# Fitting a nanobody to a pyridoxamine 5'-phosphate oxidase domain

The chemical problem at this site was its mixed character: greasy and aromatic side chains lay among hydroxyls, charges and exposed backbone, spread over strands, loops and helices. The target was a pyridoxamine 5'-phosphate oxidase N-terminal domain-containing protein from a Cloacimonadota bacterium. Every structure and binding effect here was computed, and none was measured.

Target sequence: MFENIKQEIFSQFKEMQTVFFATCDNERPYVRPMLLLYVNDKFLVATGTEDAKTPQLKINPNFEFCYFIEKDSGHGYIRGTGRVEFIQDIQIRKHFIDKFSYIRHYWQEPEDPSYILLQLHVDSFEYMRPGEQTSEKVQL

Starting nanobody: DVQLVESGGGLVQPGGSLRLSCAASESISLMDAMAWYRQGPGEQRELVAVILLGTITDYADSVKGRFTISRDNAKNMVYLLMSNLRPEDTAVYYCNRPDSGPWGQGTQVTVSS

Computed backbone of the complex, before any changes:
Amino acid sequence: MFENIKQEIFSQFKEMQTVFFATCDNERPYVRPMLLLYVNDKFLVATGTEDAKTPQLKINPNFEFCYFIEKDSGHGYIRGTGRVEFIQDIQIRKHFIDKFSYIRHYWQEPEDPSYILLQLHVDSFEYMRPGEQTSEKVQL
Amino acid sequence: DVQLVESGGGLVQPGGSLRLSCAASESISLMDAMAWYRQGPGEQRELVAVILLGTITDYADSVKGRFTISRDNAKNMVYLLMSNLRPEDTAVYYCNRPDSGPWGQGTQVTVSS
């Protein structure tokens, strides 16, 4: 195992889970729950063009998410910080529609202009292990 | 892996109501979204309802206003309250995390006059 804490962080993610996702508009933070996708060691979210976060991310691509972890042993969290990429590749967009019925519920065609697929490029994590009171910071 | 067991299905007349239950074998994190799916005869499994954080819900268009998903974390239960049932709601209903396998046995709902 080359990076023990990094592997531990990535092991906490399932293919889909709820996170609290923060964006910024002119120095004002906004946060909301979102479904975070984790596929092939990549983080993604799907959203719509009419969602307020979409124009925010076009101007300022910086994000932070917080994944709260609850276990019988206690509470923890992972904060991931980085920048979004708007995925334009039609084959990738179709793959996610085909793979996730949650996405297919809202958008059936990969070319749908209201369909926004974001890849999250995480630059760093902050990880508090369940049951601990201190966190560790990890640069990627 | 968490085992999920569906129950509460049955035969009901059009316009009737049923409450489906999904029992989890162990605690499921509130951060795990939970969902109901259904599969009708000769059809693909489709998403019916999803719930995030115990309060944020969304539904397939075909069931909006008629079905209600809810979750009781203290009891490790997820529910689907179905009202004003129609023949096209006839299906096997499954509970799971969204887009996750493996699937359980499901519970049969049959809406027939």

Numbering ran sequentially along each chain, without an antibody scheme. Each variant was compared with the parent sequence, the best design up to that point.

## R to D at position 97

The binder's R97, in CDR3, packed against the target's K14 despite their shared positive charge. With aspartate, predicted target engagement fell sharply. No reliable pose emerged, so the cause was unclear, but removing an apparent repulsion was not enough.

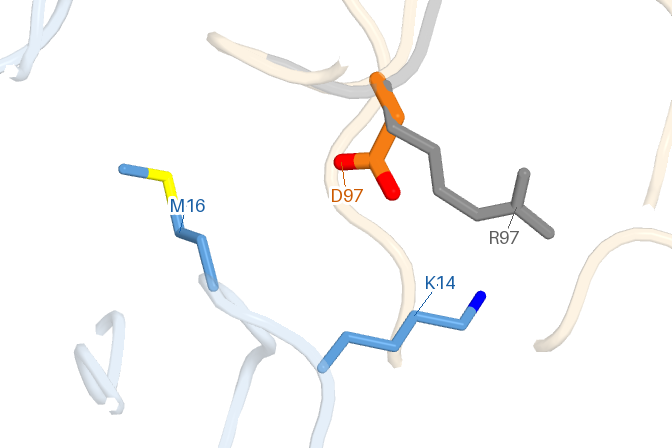
R to D at position 97 near the target's K14 and M16, with the old side chain gray, the new one orange and target residues blue. Here and below, any dashes link polar atoms that lie close in one sampled model; only those that persist from model to model count as bonds in the text.

## L to W at position 30

In CDR1, L30 only grazed the target's E70. The takeaway for tryptophan was that predicted binding deteriorated. The complex could not be modelled confidently; perhaps the large ring did not fit at this edge.

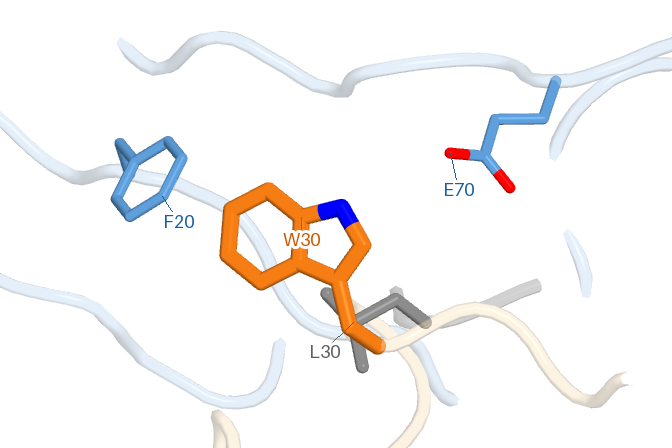
L to W at position 30, beside the target's F20 and E70.

## D to E at position 32

D32, in CDR1, formed a salt bridge with the target's K14. For modelled binding, glutamate was detrimental. It kept the bridge and packed against K14, but the binder's R97 lost its own packing there. The longer acid may have crowded its neighbor.

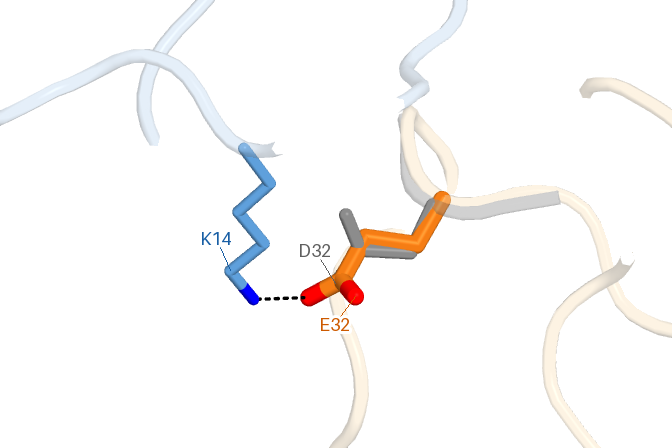
D to E at position 32, with the target's K14.

## R to E at position 97

The parent's R97 still lay against the target's positive K14. Checked in silico, glutamate looked like a downgrade, even though it formed a salt bridge with that lysine. With both acids faring poorly, arginine may have supported the binder's loop in ways these contacts did not reveal.

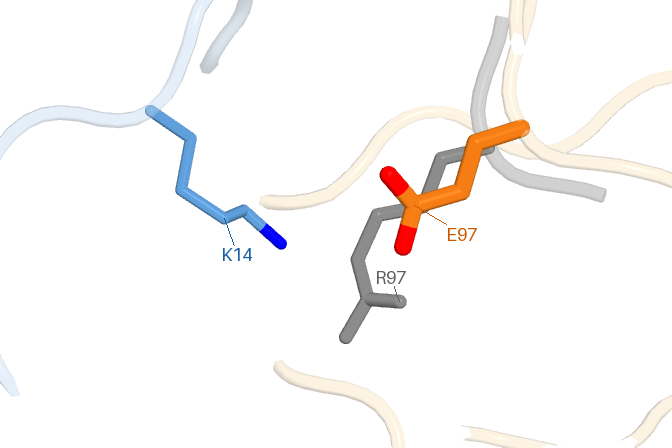
R to E at position 97, with the target's K14.

## S to H at position 29

S29, in CDR1, brushed the target's E70. Histidine greatly reduced predicted engagement and left the pose uncertain. As at position 30, a light contact apparently did not mean room for a ring.

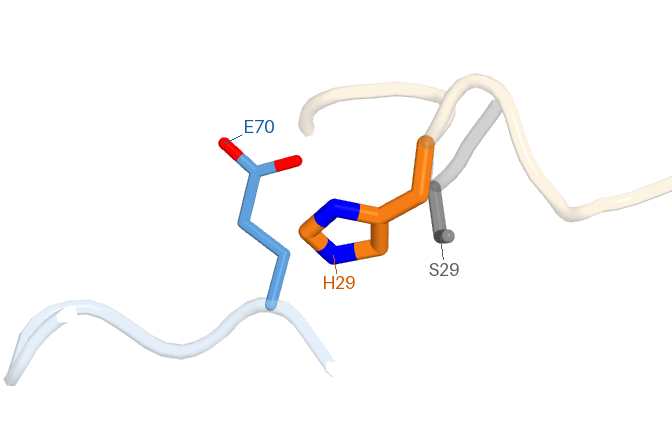
S to H at position 29, near the target's E70.

## A to F at position 33

The binder's A33, in CDR1, made slight contact with the target's T18 and L35. With phenylalanine, the takeaway was a steep decline in predicted binding. No trustworthy pose was found, possibly because the ring was too bulky to sit against these strands.

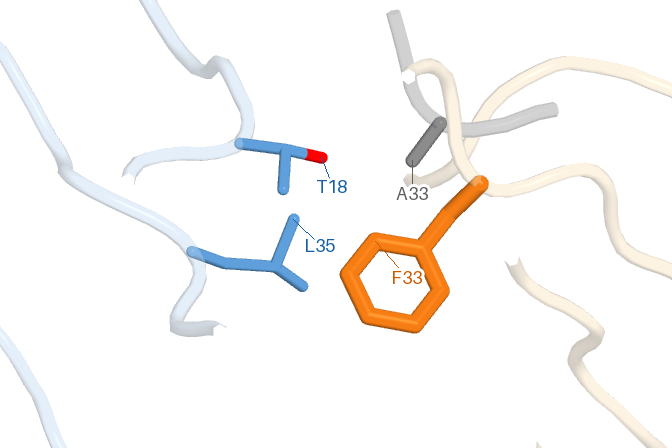
A to F at position 33, facing the target's T18 and L35.

## A to P at position 33

The same alanine, just reaching the target's T18 and L35, was next replaced by proline. For predicted binding this was beneficial, and the variant became the parent sequence.

Proline packed against the target's M16, Q17 and L35, while the binder's R97 stopped packing on K14. The compact ring probably filled space that phenylalanine overfilled, and may also have stiffened the loop.

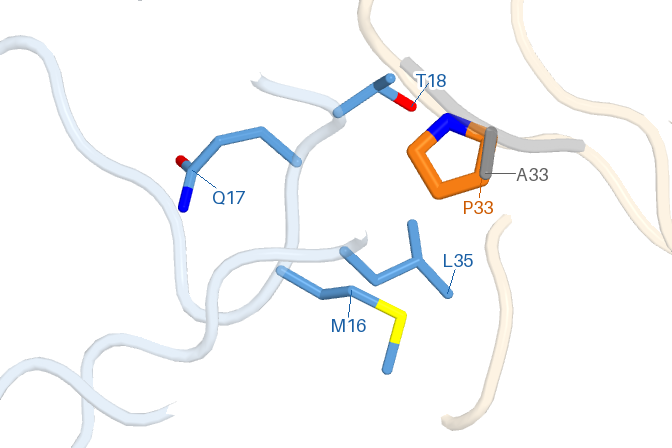
A to P at position 33, among the target's M16, Q17, T18 and L35.

## D to L at position 99

The binder's D99, in CDR3, packed against the target's F100 and S101 and hydrogen-bonded to the serine, including its backbone. In silico, leucine looked like a major downgrade. It touched the target's M16 and F100 but made no hydrogen bonds. Exposed backbone NH groups at the start of a helix suit a carboxylate, which may explain the cost.

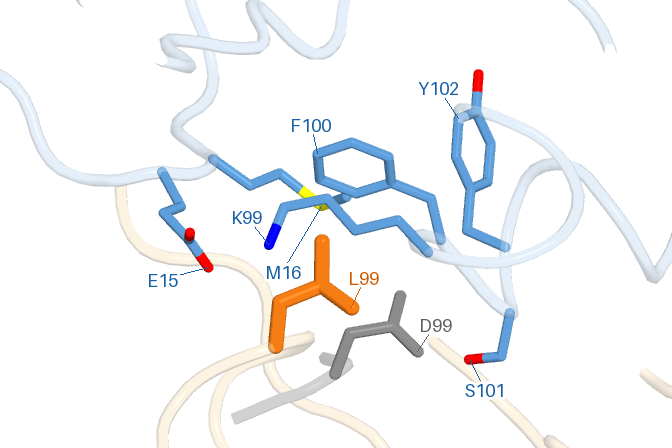
D to L at position 99, near the target's M16, F100, S101 and Y102.

## L to I at position 52

L52, in CDR2, rested on the target's L35. Isoleucine improved computed engagement and was carried forward.

It reached the target's T18 as well as L35. The binder's framework L47 gained packing on the target's S101, while its I56 lost contact with the target's P33. Moving the branch nearer the backbone probably gave a better fit with the same hydrophobic volume.

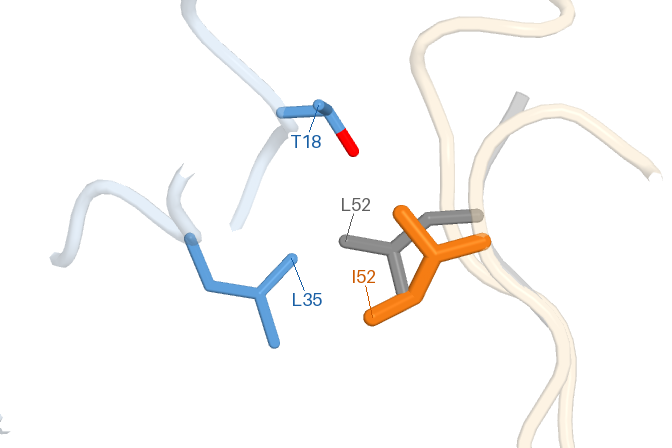
L to I at position 52, against the target's T18 and L35.

## Y to L at position 59

Y59, in CDR2, hydrogen-bonded through its backbone to the target's H105. The takeaway for leucine was that predicted binding held steady, and the parent sequence stayed. The backbone bond survived, suggesting that the aromatic ring was dispensable.

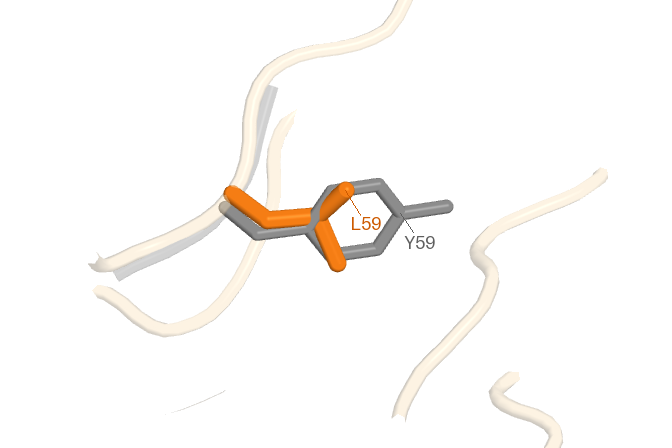
Y to L at position 59, with no target residue close enough to be drawn.

## Y to R at position 59

Arginine then replaced the same tyrosine, whose backbone bonded to the target's H105. For modelled binding it was detrimental. The bond gave way to a glancing contact, and the binder's D32 lost packing on the target's K14 while its M31 gained packing on T18. Unlike leucine, the long charged chain seemed to shift the pose.

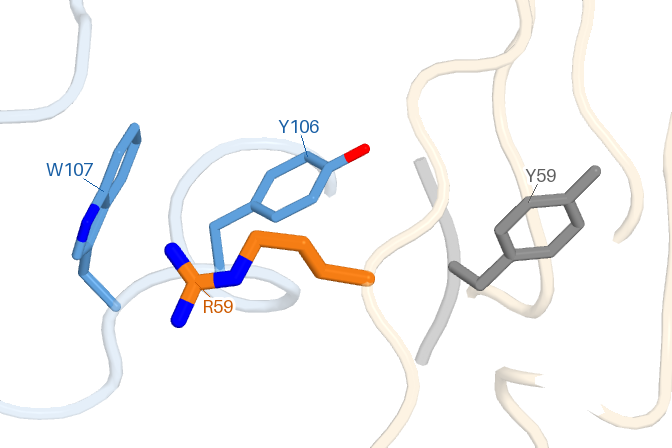
Y to R at position 59, near the target's Y106 and W107, with the old binder laid onto the new pose.

## P to L at position 98

P98, in CDR3, packed against the target's M16. Checked computationally, leucine looked like an upgrade, and it joined the parent sequence.

L98 contacted both M16 and Y102 of the target. The binder's D99 gained packing on M16 and a hydrogen bond to the backbone of Y102, and its P33 gained packing on Q17. Leucine probably bridged the two nonpolar surfaces, and removing proline may have let the loop settle.

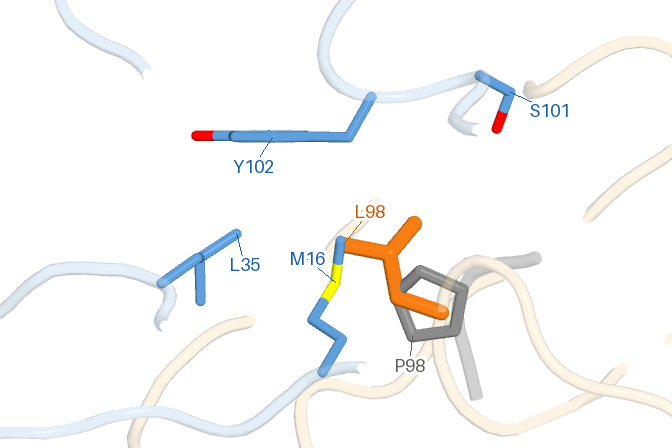
P to L at position 98, among the target's M16, L35, S101 and Y102.

## D to T at position 58

D58, in CDR2, hydrogen-bonded to the target's H105 and Y106 and packed on the tyrosine. With threonine, predicted engagement was comparable, and aspartate stayed. Threonine kept the bond to Y106 and packed against H105, so a negative charge seemed unnecessary.

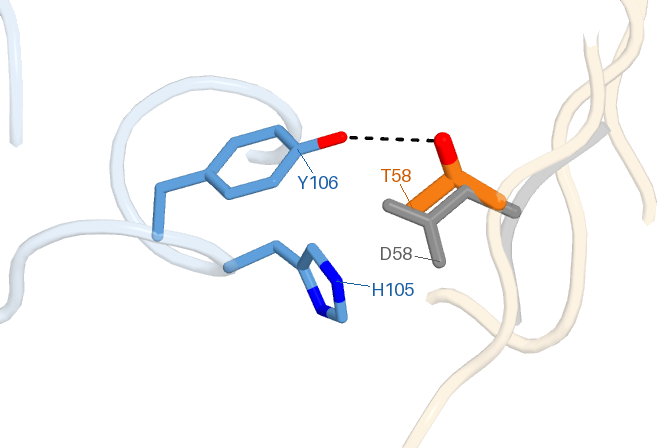
D to T at position 58, beside the target's H105 and Y106.

## D to W at position 99

The binder's D99 now packed on the target's M16, F100 and S101, with hydrogen bonds to S101 and the backbone of Y102. The takeaway for tryptophan was weaker predicted binding. It lay against the target's K14 and M16 without those bonds, and the binder's P33 lost contact with Q17. As with leucine, packing apparently could not replace the polar network.

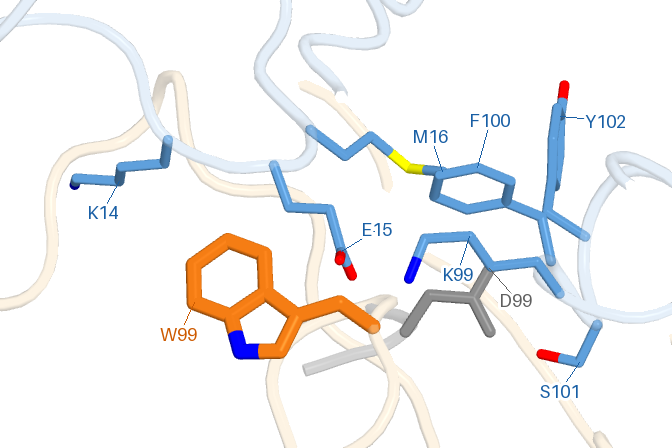
D to W at position 99, near the target's K14, M16, S101 and Y102.

## L to Q at position 98

L98 lay against the target's M16 and Y102. For predicted binding, glutamine was strongly detrimental. It scarcely reached M16, and the binder's D99 also lost its packing there. Since glutamine is similar in size to leucine, nonpolar character was probably what mattered.

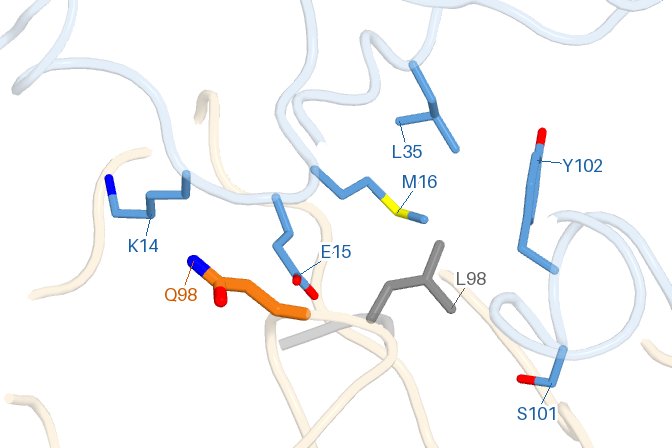
L to Q at position 98, near the target's M16, L35 and Y102.

## D to E at position 58

The parent's D58 still bonded to the target's H105 and Y106. In silico, glutamate looked like a wash and was not kept. It retained the bond and packing with Y106 but not the bond to H105, and the binder's D32 lost packing on K14. A polar partner for Y106 may have been sufficient.

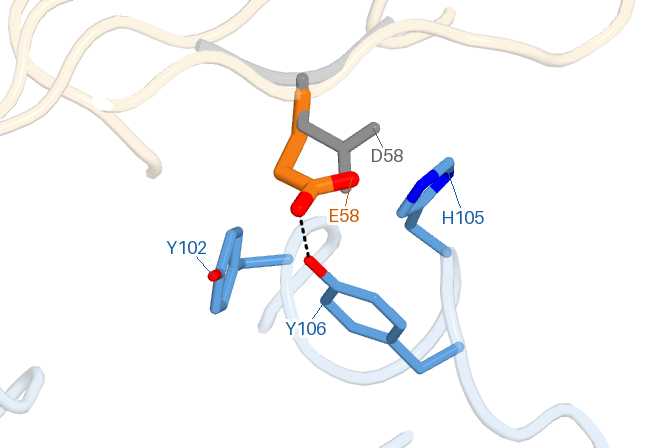
D to E at position 58, with the target's Y102, H105 and Y106.

## What the predictions favored

The best design carried A to P at position 33, L to I at position 52 and P to L at position 98. It was predicted to bind far better than the start, with a confidently modelled interface.

Final nanobody: DVQLVESGGGLVQPGGSLRLSCAASESISLMDPMAWYRQGPGEQRELVAVIILGTITDYADSVKGRFTISRDNAKNMVYLLMSNLRPEDTAVYYCNRLDSGPWGQGTQVTVSS

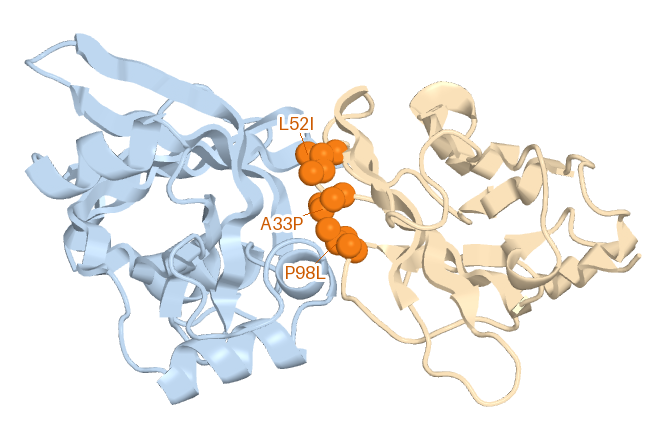
The final complex, with the target pale blue, the binder pale orange and the changed side chains as orange spheres.

The predictions favored modestly sized nonpolar side chains over the target's strands: proline at binder position 33, isoleucine at 52 and leucine at 98, together covering M16, T18, L35 and nearby Y102. The binder's M31 and L53, never varied, packed on the target's T18 and F20, with M31 also pairing backbones with T18.

Around that core, the models preferred aspartate at binder position 99 for the target's S101 and Y102, and at 32 for its K14. Position 58 accepted each polar partner tried for the target's Y106, and 59 accepted tyrosine or leucine, both preserving the backbone bond to H105.

They disfavored aromatic rings at binder positions 29, 30 and 33, acids at 97, arginine at 59, a polar amide at 98, and trading the hydrogen bonds at 99 for hydrophobic bulk.